The starting design was an antibody Fv set against a bacterial DUF2190 domain-containing protein.

Target sequence: MKNFVQEGCYVEVTLPYARLSGEGVLVGTSLFGVCVVDGASGASINIHTEGVYDLTAATGAGTDAVVGAKAYWDNTNKRITPVATSNTYVGVFLAAKATADALARVRLNEMVV

Starting Fv: VH: EVQLQQSGAELVKPGASVKLSCTASGFTFILNHIHWVKQRPEKGLEWIGRIFPLFGVIKYDPKFQDKATITADTSSNTAYLQLSSLTSEDTAVYYCAGGPSSWFMYWGQGTTLTVSS VL: DIQMTQSPASLSASVGETVTITCRASGNIDDDLAWYQQKQGKSPQLLVYNADILGDGVPSRFSGSGSGTQYSLKINSLQPEDFGSYYCQHYDYRSFTFGGGTKLEIK

Every structure and binding outcome here was predicted by computation, not measured. HC and LC mark the binder's heavy and light chains, each numbered sequentially.

The heavy chain made most of the contacts. CDR-H1 lay on target Y53 and D54, CDR-H2 covered target S21, G22 and V36, and CDR-H3 reached target E23, T56 and L103. CDR-L3 sat against target L20 and the D38 to A40 loop.

## Mutant 1

HC L54->I changed a leucine resting on target Y53, and HC S101->N a serine hydrogen-bonded to target T56. For this variant, predicted binding was far worse than for the parent sequence. No reliable pose emerged, so the contacts offered no explanation.

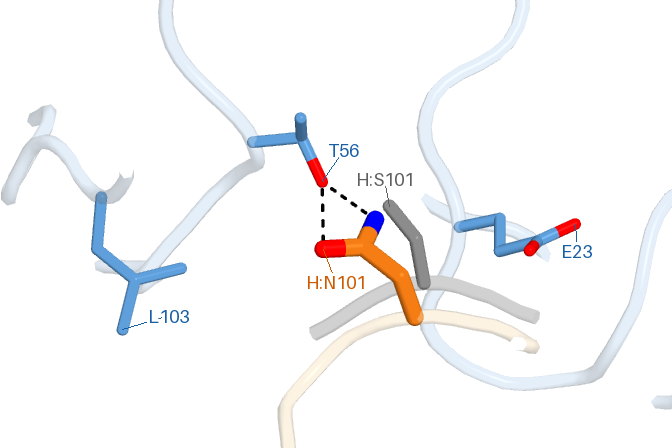
HC S101->N near target E23, T56 and L103, with the old side chain gray, the new one orange and target residues blue. Throughout, dashed lines are the polar contacts of just the one model drawn; a bond that most other predictions lack is treated as absent in the text.

## Mutant 2

HC S102->H replaced a hydrogen-bond partner of target E23, while LC F96->W enlarged a ring lying on target L20. The call: predicted binding was sharply down. The complex could not be modelled with confidence, though both larger side chains may have been hard to fit.

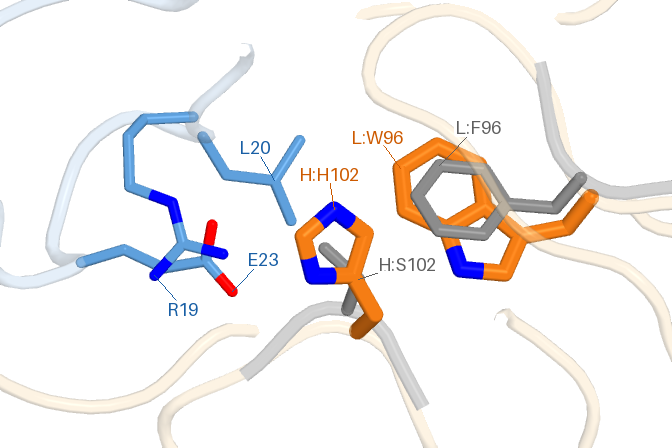
HC S102->H and LC F96->W beside target R19, L20 and E23.

## Mutant 3

HC F55->Y and HC M105->Y put tyrosines at positions touching target V36 and A102, respectively. The pair impaired predicted binding and left the pose uncertain. Burying a hydroxyl at either nonpolar contact could have been costly.

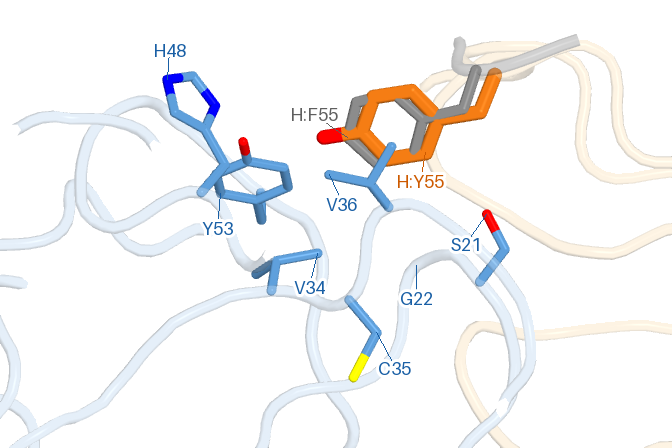
HC F55->Y among target V34, C35, V36 and H48.

## Mutant 4

HC P100->L replaced a proline against target L55, T56 and L103, and LC D56->G removed a side chain touching target A100. Carrying both, the binder was predicted to bind better and became the parent sequence.

HC L100 lay against target D54, L55 and L103, while LC G56 only grazed A100. HC S101 switched its hydrogen bond from target T56 to E23, HC N32 lost its bond to target D54, and HC S102 lost its backbone bond to E23. Leucine's hydrophobic packing may have outweighed those losses, but neither mutation was tested alone.

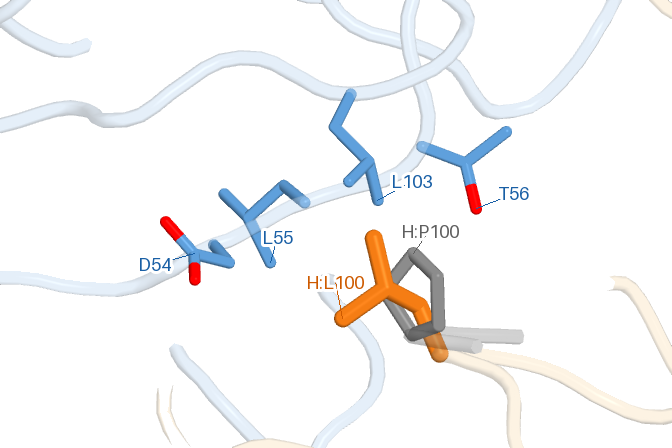
HC P100->L against target D54, L55, T56 and L103.

## Mutant 5

HC V57->T added a hydroxyl where valine met target S21 and V37, and HC M105->K put a charge where methionine brushed target A102. For this variant, the predicted interface was much weaker, with no dependable pose. Stripping water from the new polar groups was one possible cost.

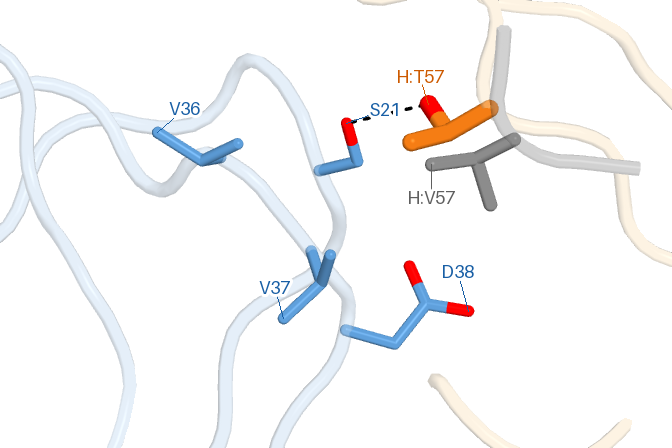
HC V57->T near target S21, V36, V37 and D38.

## Mutant 6

HC L31->F enlarged a residue on target Y53 and D54, and HC S102->G trimmed one now only skimming target L20 and E23. The call: predicted binding was strongly up, and both mutations were kept.

HC F31 extended to target V52, while HC G102 stayed marginal. HC S101 regained its bond to target T56, and LC F96 took up packing on target L20 as HC H33 lost it. The ring plausibly covered the strand better, and glycine may have let CDR-H3 settle.

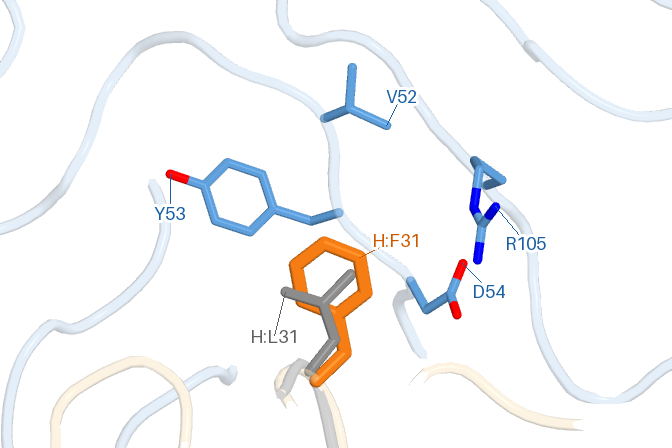
HC L31->F over target V52, Y53, D54 and R105.

## Mutant 7

HC F29->V, HC N32->T and the reversion LC G56->D changed residues with no stable target contact, and LC Y49->L changed one grazing target A102. The set improved predicted binding and became the parent sequence.

LC D56 again met target A100, HC T32 and LC L49 brushed target L103 and R79, and HC V29 made no lasting contact. Elsewhere, HC F55, L100 and M105 picked up target V34, G22 and L103, respectively, while HC V57 left V37 and HC L100 left D54. The gain may have come from a small reseating of the loops.

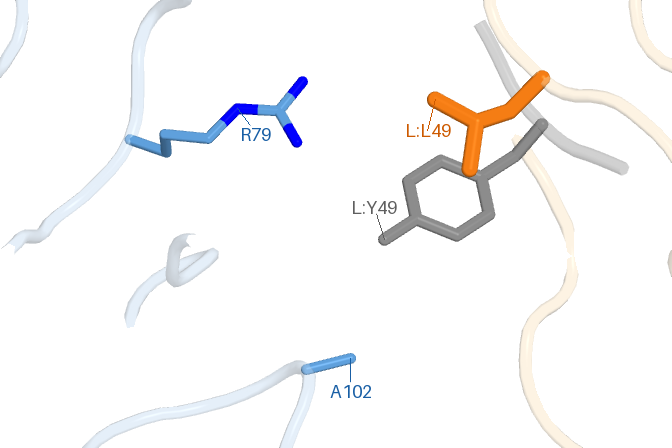
LC Y49->L near target R79 and A102.

## Mutant 8

HC H33->N changed a residue bonded to the backbone of target S21. With it came three reversions: HC L100->P, where leucine touched target G22, L55 and L103, and HC T32->N and LC L49->Y, at the fringes of target L103 and R79. Carrying these, the binder was predicted to bind about like the parent sequence, which stayed in place.

HC N33 kept the backbone bond, and the reverted residues recovered their original contacts, but HC F31 lost target Y53. Gains and losses apparently cancelled.

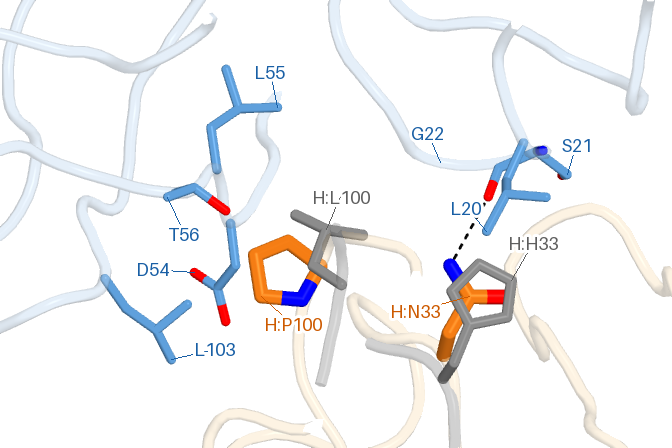
HC L100->P and HC H33->N with target S21, G22, L55, T56 and L103.

## Mutant 9

HC F31->Y altered the ring on target V52 to D54 and R105, and HC F52->L the ring on target S21 and G22. HC S101->N changed the partner of target E23 and T56, and LC D56->M that of target A100. For this variant, computed binding was far worse.

HC N101 kept the hydrogen bonds and LC M56 added target T59, but HC Y31 lost R105 and HC L52 lost G22. Reduced aromatic coverage was a plausible cause.

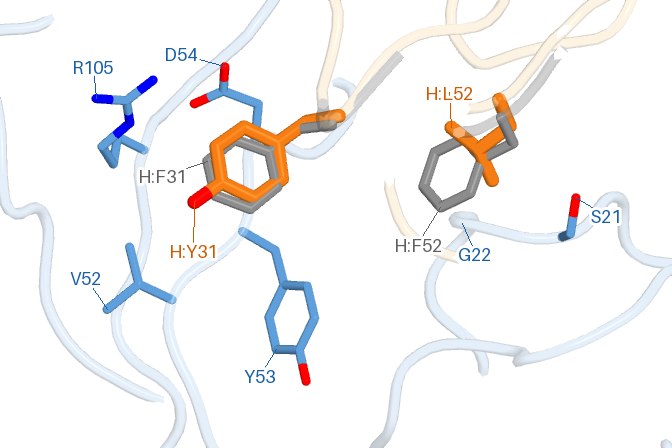
HC F31->Y and HC F52->L with target S21, G22, Y53 and R105.

## Mutant 10

HC F52->Y added a hydroxyl to the ring on target S21 and G22. HC I30->L, LC D32->N and LC G55->A changed residues without persistent target contact. The call: predicted binding was up, and all four entered the parent sequence.

HC Y52 touched the same residues and the others gained no partners, so the contacts did not explain the improvement.

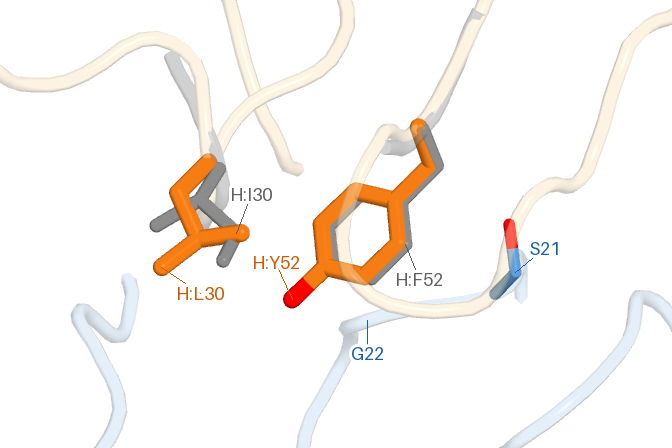
HC F52->Y and HC I30->L with target S21 and G22.

## Mutant 11

HC K59->R changed a lysine just reaching target D38, and LC Y93->K replaced a ring on target A18, G39 and A40. Together they badly impaired predicted binding.

HC R59 formed a salt bridge with target D38, and LC K93 with target E23. However, that lysine left G39 and A40 and approached the positive target R19. Repulsion and lost packing probably outweighed the new ion pairs.

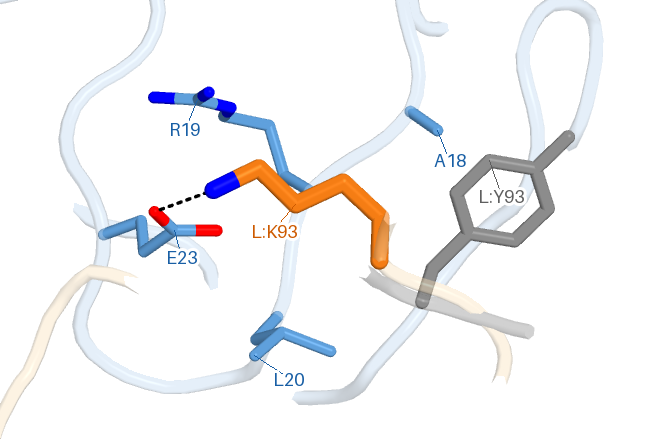
LC Y93->K near target A18, R19 and E23, with the old binder laid onto the new pose.

## Mutant 12

HC S101->R replaced the serine bonded to target E23 and T56, and LC D92->L an aspartate skimming target L20. Carrying these, the binder was predicted to bind far worse than the parent sequence.

HC R101 paired with E23 but lost T56 and sat close to target R19. LC L92 made no stable contact, and HC L100 lost target G22. Again, a cation reaching for E23 seemed to pay for its nearness to R19.

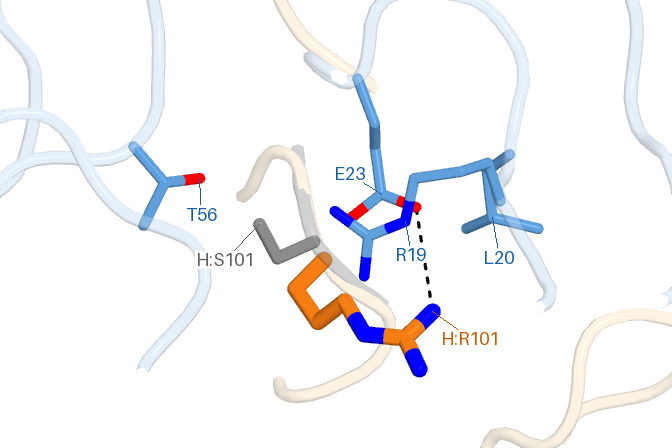
HC S101->R among target R19, L20, E23 and T56.

## Mutant 13

HC F31->Y, on target V52 to D54 and R105, was combined with HC S101->R, at target E23 and T56. For this variant, modelled binding was much weaker.

HC Y31 kept its packing and bonded to the target V52 backbone. HC R101 paired with E23 and bonded to the backbone of target N77 and K78, but again lay near R19, while HC W103 lost T56. The added bonds apparently could not offset repulsion and the burial of polar groups.

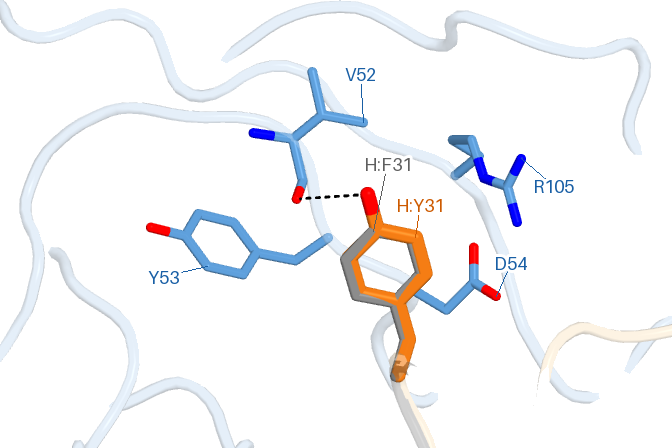
HC F31->Y against target V52, Y53, D54 and R105.

## Mutant 14

HC L100->Y enlarged the residue on target G22, L55 and L103, and LC Y93->W the one on target A18, G39 and A40. The call: predicted binding was steeply down.

LC W93 held the same partners, but HC Y100 kept only L103. HC F31 also lost target R105, and HC M105 lost L103. This suggested that tyrosine was too bulky for the leucine's site.

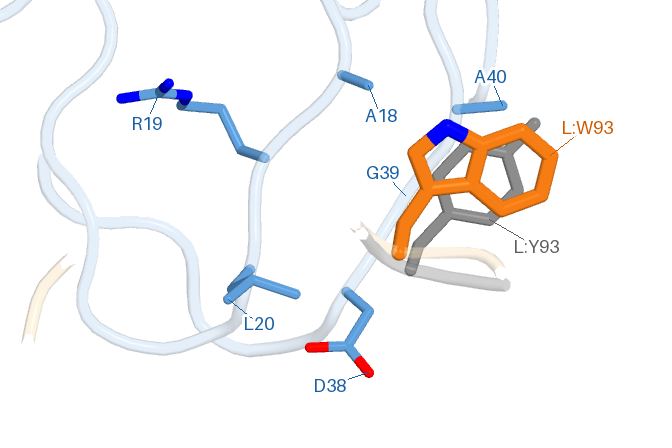
LC Y93->W beside target A18, G39 and A40.

## Mutant 15

HC F31->Y and HC Y52->T changed the rings centred on target Y53 and on S21 and G22. HC S101->Y replaced the partner of target E23 and T56, and HC G102->T a glycine grazing target L20. The combination severely impaired predicted binding.

HC Y31 bonded to the target V52 backbone but lost R105, HC T52 lost G22, and HC Y101 touched T56 without hydrogen bonding. HC T102 met L20, and HC H33 traded the S21 backbone for E23. Several anchors probably shifted at once.

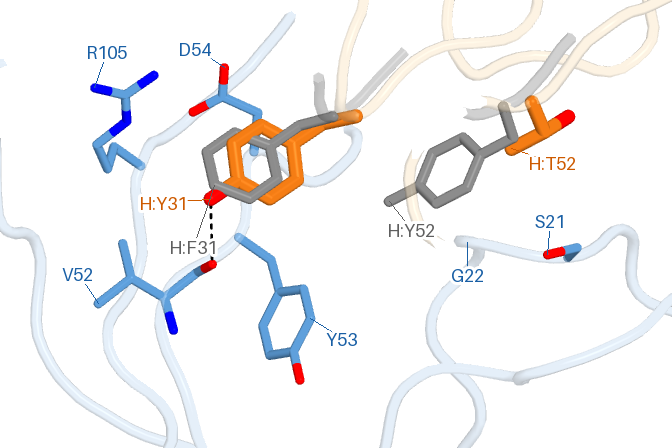
HC F31->Y and HC Y52->T with target S21, G22, V52 and R105.

## What the target wanted

The best design was mutant 10, which built on mutants 4, 6 and 7 and was predicted to bind far better than the start.

Final Fv: VH: EVQLQQSGAELVKPGASVKLSCTASGFTVLFTHIHWVKQRPEKGLEWIGRIYPLFGVIKYDPKFQDKATITADTSSNTAYLQLSSLTSEDTAVYYCAGGLSGWFMYWGQGTTLTVSS VL: DIQMTQSPASLSASVGETVTITCRASGNIDDNLAWYQQKQGKSPQLLVLNADILADGVPSRFSGSGSGTQYSLKINSLQPEDFGSYYCQHYDYRSFTFGGGTKLEIK

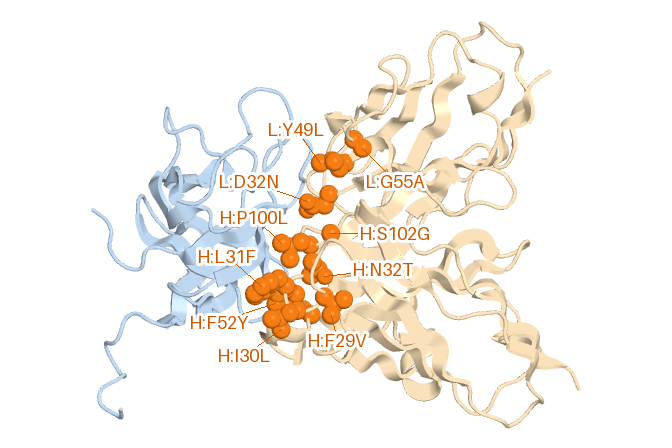
The final complex, with the target pale blue, the binder pale orange and side chains that differ from the start as orange spheres.

Because mutations always came in groups, preferences at single positions remained inferences. The predictions favored aromatic coverage: phenylalanine at HC 31 over target V52 to D54 and R105, tyrosine at HC 52 on target S21 and G22, and phenylalanine at HC 55 on target V34 to V36 and H48. LC Y93 and F96 covered the target loops around A40 and L20. Medium-sized nonpolar residues suited HC 100 and 105 near target L103, with HC L54, V57 and W103 completing the packing.

The favored polar anchors were HC H33 to the target S21 backbone, HC R50 to target D38, and a small serine at HC 101 between target E23 and T56, followed by glycine.

The predictions disfavored designs with larger residues at HC 101 or 102, tyrosine at HC 31 or 100, no ring at HC 52, or positive charge near target R19, even when these brought new hydrogen bonds or salt bridges.